Mutating a minibinder against a Methylacidiphilum protein

The target is a predicted transcriptional regulator from Methylacidiphilum. The site addressed here spans helices, strands and a proline-rich loop, mixing nonpolar surface with several positively charged side chains. The binder is a helical protein of 93 residues. All structures and binding outcomes below are computed, and none has been measured.

Target sequence: MNNKRPKRVVVIPTRNSEAARLVENIFKCKWTVSVLDLICQNICRPGQMKKSIPGITTKVLNDLLKKLCEWRIVERTVYPTLPPKVEYKLTSFGQKFMKVLKSVEELQKEIEFNKSYANTAESETEICSFRNGCS

Starting binder sequence: SKKLKKLIKKLKKAKKKFFKGGKKKVRKEVKKELEKAMEELKKEGETELRAKILYILRMLLSTVEEVDDDADYYMAIDVAIEMLEQVLEEEEQ

A model of the two together, with the target as the first chain:
Amino acid sequence: MNNKRPKRVVVIPTRNSEAARLVENIFKCKWTVSVLDLICQNICRPGQMKKSIPGITTKVLNDLLKKLCEWRIVERTVYPTLPPKVEYKLTSFGQKFMKVLKSVEELQKEIEFNKSYANTAESETEICSFRNGCS
Amino acid sequence: SKKLKKLIKKLKKAKKKFFKGGKKKVRKEVKKELEKAMEELKKEGETELRAKILYILRMLLSTVEEVDDDADYYMAIDVAIEMLEQVLEEEEQ
């Protein structure tokens, strides 16, 4: 049988994704998902968020909230009372991003389950470092 | 106005100092500058612009006096700076 089927060449386009880069930036800080989760639960004020996340400083929280606003993942609402209230909520874009982040967390749970159940060690270094990447 | 630009600059300076320590000292500095700015503004004739600026300063003063949480405090300063910059932009049109 001489060359019965042509070789199939799969061409995968180069992926230069700003969304992927944004996900990468989000996971650089270990508190980003926690802050976004709090916002989803209507814990929307910076002081409440700080109380709910052990170890986060005011500076880190405020810098993170600023970045999330710049990336249009969250939006800030100012209530002009005395004293004023500042609250954060997800944008429609942010809601789409939360679905991606939740999928990443589900994968992490599957990785941990497979380790405890099957004693599989492939990519353990990658898995272990994933949660410690926030700076 | 020139006075508004000066106030905004002082508030931005106070914001930078907030994380370097002496947070009670920074709150005292903000209160002093707010009281000074409000007194100067009361000498001017009543306008809608003056009323907007006075209200923003009242929000800041109530923040200084009533808000204990540093994260809420810092964010209130940011908001006030943005609101004052917006007023400055409207004034210059």

In the starting model, binder helix 3 lies along the target loop from P80 to P84. Helix 4 reaches across target R45, P46, N62 and the strand residues around R76, while helix 1 meets target T58 and K59. Each trial mutates the running best, initially the starting design, and is compared with it.

Trial 1. S62F puts an aromatic ring in place of a small serine in binder helix 3, which rests against target L82 and P83. The variant ranks far lower and is dropped. The model cannot place it on the target with confidence, so there are no new contacts to interpret. A likely reason is that the ring needs more room than exists between helix and loop.

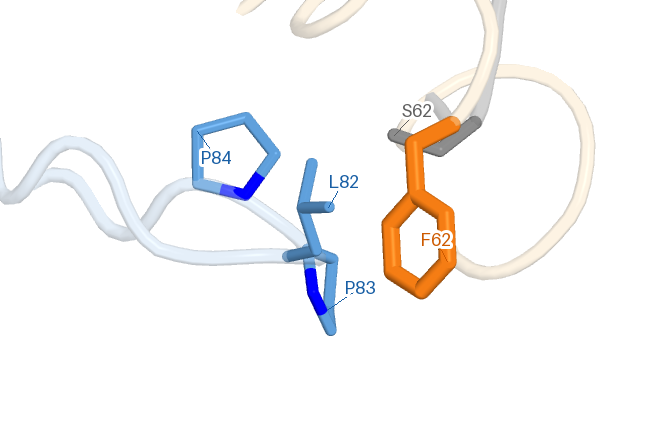
S62F beside target L82, P83 and P84, with the old side chain in gray, the new one in orange and target residues in blue. Throughout, dashed lines are the polar contacts of just the one model drawn; the text counts only contacts that most of the models share.

Trial 2. T63L changes the next binder residue, a threonine that only grazes target P83 and P84, to leucine. Predicted affinity falls sharply, and threonine stays. No reliable bound arrangement emerges. Leucine reaches farther and lacks the hydroxyl group, so it may crowd the target loop or disturb the binder's own packing. A lightly contacting position is not necessarily free to change.

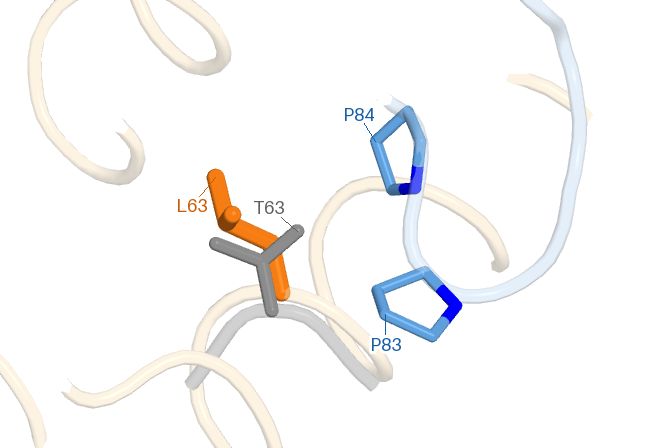
T63L with target P83 and P84.

Trial 3. F19L replaces the phenylalanine in binder helix 1 that leans on target T58 and K59. The predicted effect is about neutral, so the running best keeps F19. Leucine still touches target K59 but no longer T58, which suggests that the aromatic ring is dispensable here.

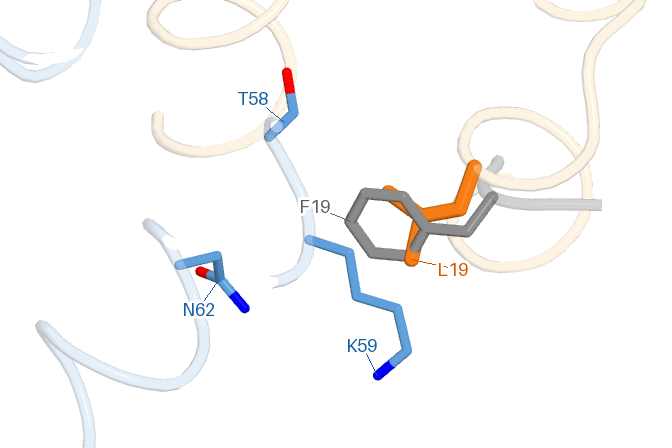
F19L near target T58, K59 and N62.

Trial 4. S62W exchanges the binder serine next to target L82 and P83 for tryptophan. This mutation is expected to reduce affinity greatly and is not kept. The variant has no dependable placement on the target. Aromatic rings often stack well on proline, but they need space to do so, and tryptophan probably meets the same obstacle as phenylalanine.

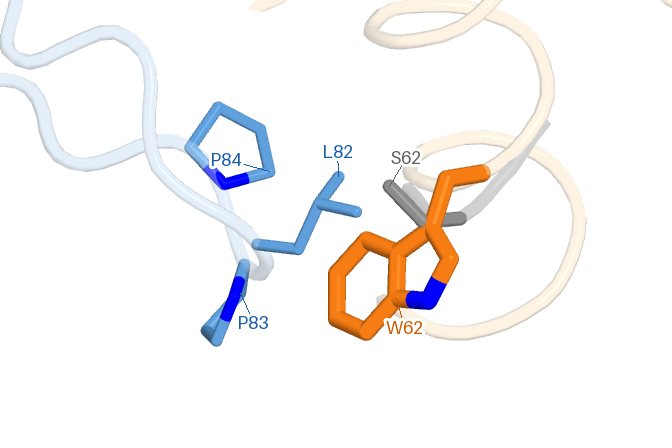
S62W alongside target L82, P83 and P84.

Trial 5. E66Q turns a glutamate in binder helix 3, in contact with target P83, into its neutral amide counterpart. The variant ranks about level with the running best, which stays as it is. Glutamine makes the same contact. Since proline carries no charge, the shape of this binder side chain probably matters more than its charge.

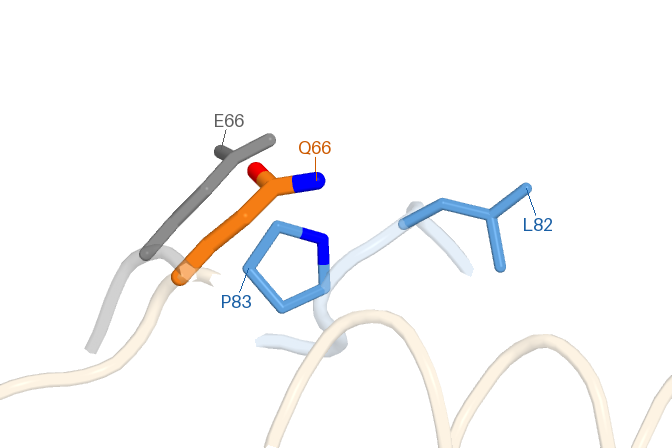
E66Q with target L82 and P83.

Trial 6. M59Y substitutes tyrosine for the methionine in binder helix 3 that nestles among target P80, L82 and P84. The predicted effect is strongly negative, and methionine is retained. The modelled complex is too uncertain to show new contacts. Methionine can bend to follow an uneven nonpolar surface, and a broad, rigid ring may be unable to fit the same space.

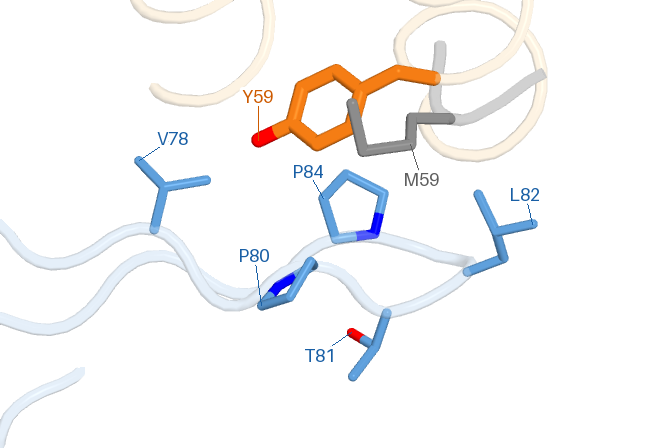
M59Y amid target V78, P80, T81, L82 and P84.

Trial 7. M59R places arginine at the same binder position, where methionine touches target P80, L82 and P84. The design ranks much lower and is set aside. Arginine keeps contact with target L82 and P84 but loses P80. Nearby, binder Y55 loses both its hydrogen bond to the target P80 backbone and its contact with target L82. Flexibility alone thus seems insufficient: a bulky charged tip probably suits this nonpolar patch poorly and unsettles its neighbour.

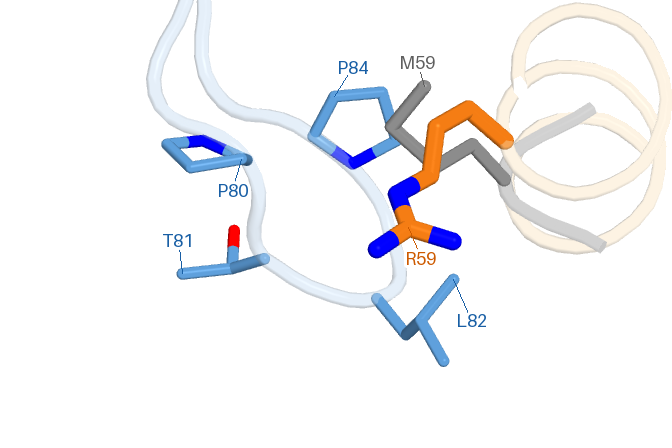
M59R next to target P80, T81, L82 and P84.

Trial 8. D78E lengthens an aspartate in binder helix 4 that has no consistent contact with the target. Predicted affinity rises, and the variant becomes the running best. The glutamate only brushes target N62, too lightly to explain the gain on its own. Its longer reach toward a positively charged surface may help, as may its greater tendency to form a helix.

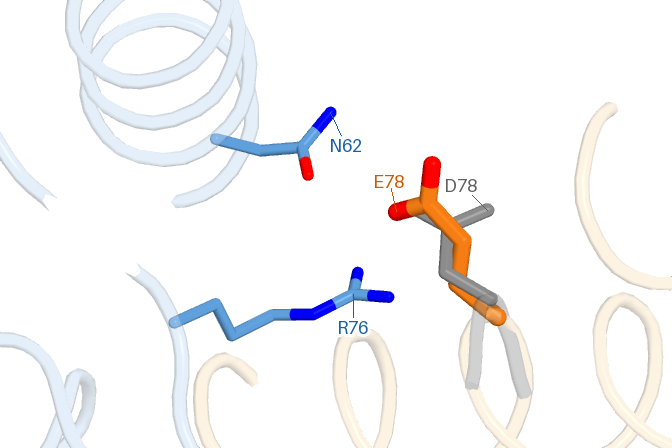
D78E with target N62 and R76.

Trial 9. E82D shortens the glutamate in binder helix 4 that forms a salt bridge with target R76. This variant ranks lower than the running best, so the binder keeps E82. Aspartate still makes the salt bridge, and the contacts therefore do not explain the loss. The shorter side chain may pair at a less comfortable angle or support the helix less well.

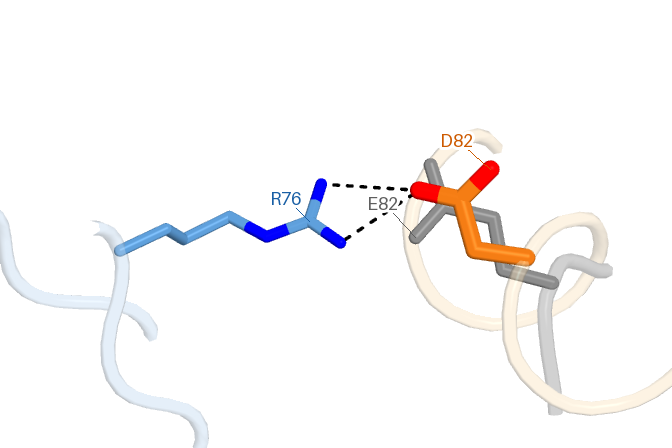
E82D beside target R76.

Trial 10. T63K introduces a long, positively charged lysine where the binder threonine skims target P83 and P84. Predicted affinity falls steeply, and the mutation is discarded. The model finds no convincing way to seat the variant. Leucine and lysine differ in polarity yet fare alike, which points to their extra length, or the loss of threonine's particular shape and hydroxyl, more than to charge.

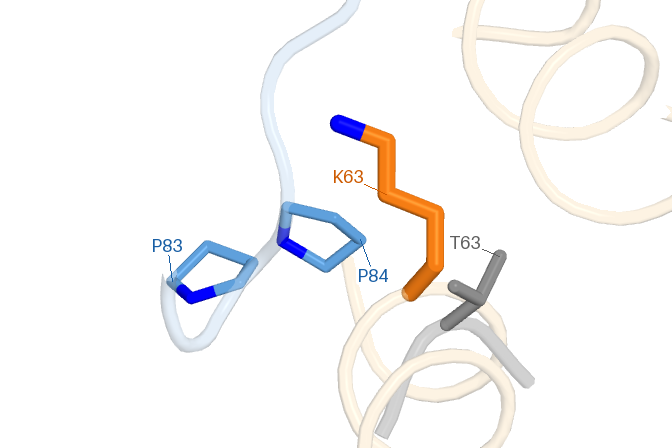
T63K near target P83 and P84.

Trial 11. S62L gives the binder a branched aliphatic side chain in place of the serine against target L82 and P83. It ranks far below the running best, and serine remains. Again, no trustworthy complex is predicted. With leucine behaving like phenylalanine and tryptophan, the simplest inference is that this position cannot hold a larger hydrophobic residue, aromatic or not.

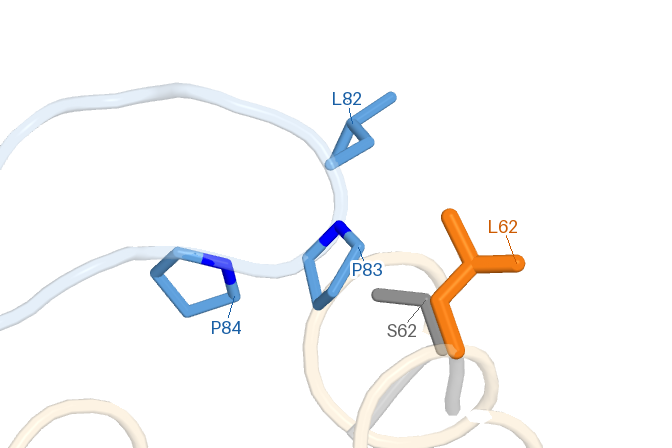
S62L with target L82, P83 and P84.

Trial 12. V79A trims the valine in binder helix 4 that sits against target R76 and V78. The mutation is expected to enhance affinity and joins D78E in the running best. Alanine keeps the contact with target V78 and gives up R76, while binder M75 gains target L61 and loses V86. The smaller residue may let the helix settle more comfortably on the target, and alanine also favors helices more than valine does.

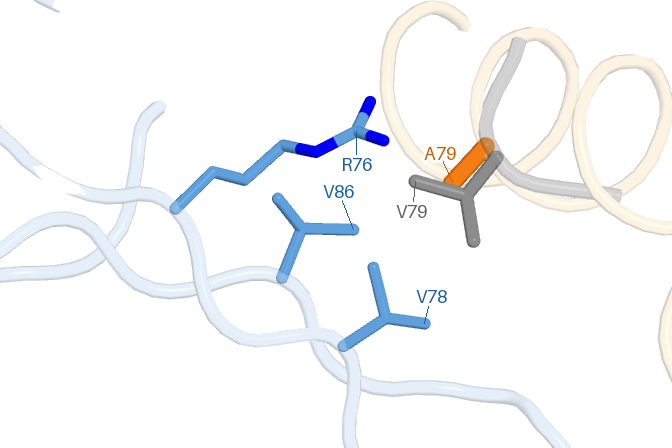
V79A among target R76, V78 and V86.

Trial 13. D72A removes the carboxylate from an aspartate in binder helix 4, which forms a salt bridge with target R45 and a hydrogen bond to the backbone of target G47. The predicted effect is large and negative, so aspartate stays. The variant's position on the target is uncertain. An alanine side chain can make neither polar interaction, suggesting that they help anchor this end of the helix.

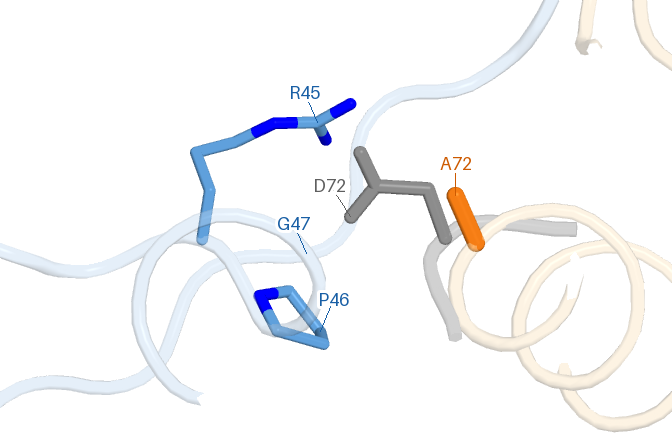
D72A laid onto the earlier design's pose, with target R45, P46 and G47.

Trial 14. D72L swaps the same binder aspartate, partner to target R45 and G47, for a nonpolar side chain of similar branched shape. This variant also ranks much lower and is not carried forward. It cannot be positioned with any certainty either. Filling the space apparently does not replace the carboxylate's charge and hydrogen bonding, although these trials cannot tell which of the two matters more.

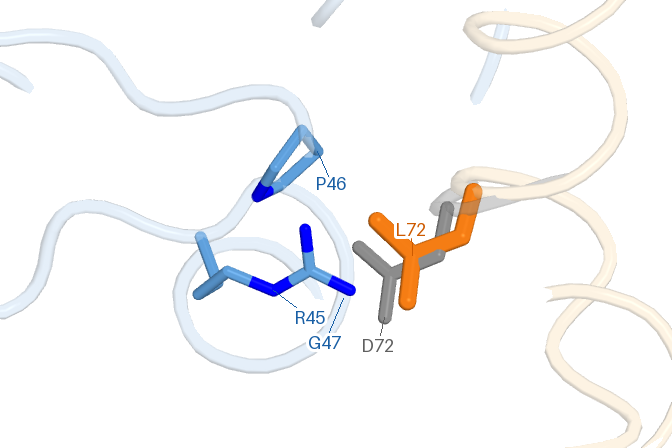
D72L superimposed on the earlier design's pose, beside target R45, P46 and G47.

Trial 15. E66Q again neutralizes the binder glutamate that touches target P83, now in a design carrying D78E and V79A. Predicted affinity is essentially unchanged, and the running best keeps E66. Glutamine preserves the contact as before, supporting the idea that charge matters little here.

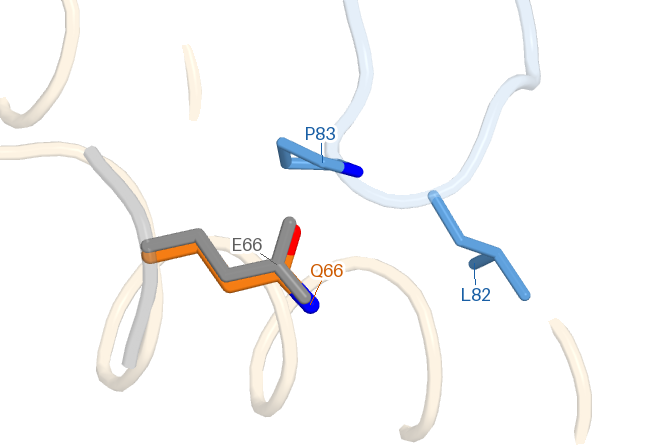
E66Q next to target L82 and P83.

Trial 16. F19L replaces the binder phenylalanine against target T58 and K59, this time with D78E and V79A present. The variant ranks higher and becomes the running best. Leucine now touches both target residues, whereas in trial 3 it reached only K59. The helix 4 mutations may have shifted the binder enough to suit the smaller side chain, though neither can be singled out. A mutation that is neutral in one background can help in another.

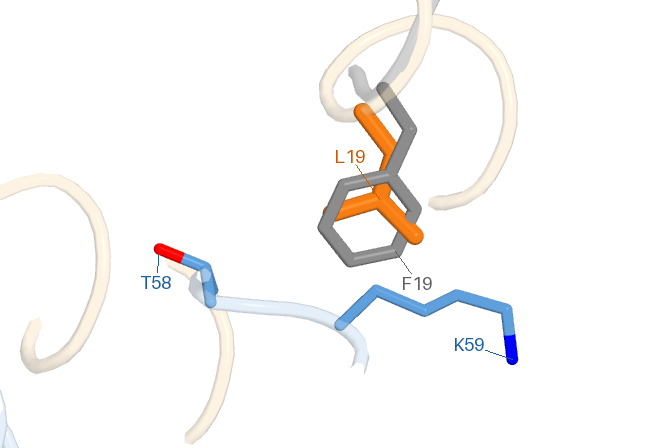
F19L with target T58 and K59.

The overall best design carries F19L, D78E and V79A. It ranks far higher than the starting design, and its interface is predicted with confidence.

Final binder sequence: SKKLKKLIKKLKKAKKKFLKGGKKKVRKEVKKELEKAMEELKKEGETELRAKILYILRMLLSTVEEVDDDADYYMAIEAAIEMLEQVLEEEEQ

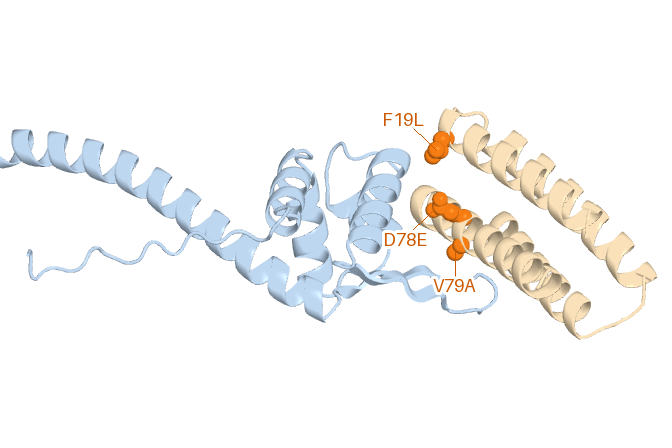
The whole final complex, with the target in pale blue, the binder in pale orange and the side chains changed by F19L, D78E and V79A as orange spheres.

Along helix 4, the predictions favor acidic binder residues facing the target's basic ones. Keep D72 for target R45 and the G47 backbone, avoiding nonpolar replacements, and prefer glutamate to aspartate at binder positions 78 and 82. In the final model, binder E78 hydrogen-bonds to target N62 and forms a salt bridge with target K66, while binder E82 pairs with target R76. Among these charges, binder M75 lies against target P46, L61, N62, L65 and Y88, though no trial tests it. At binder position 79, alanine is favored over valine.

Against the target's proline-rich loop, the predictions favor a close fit without added bulk. That means a flexible, nonpolar methionine at binder position 59 rather than tyrosine or arginine, with binder Y55 hydrogen-bonded to the target P80 backbone. Binder S62 and T63 are best left small, since every larger replacement tried ranks far lower. Binder position 66 accepts glutamate or glutamine. On helix 1, leucine is favored at binder position 19 against target T58 and K59 once the helix 4 mutations are in place.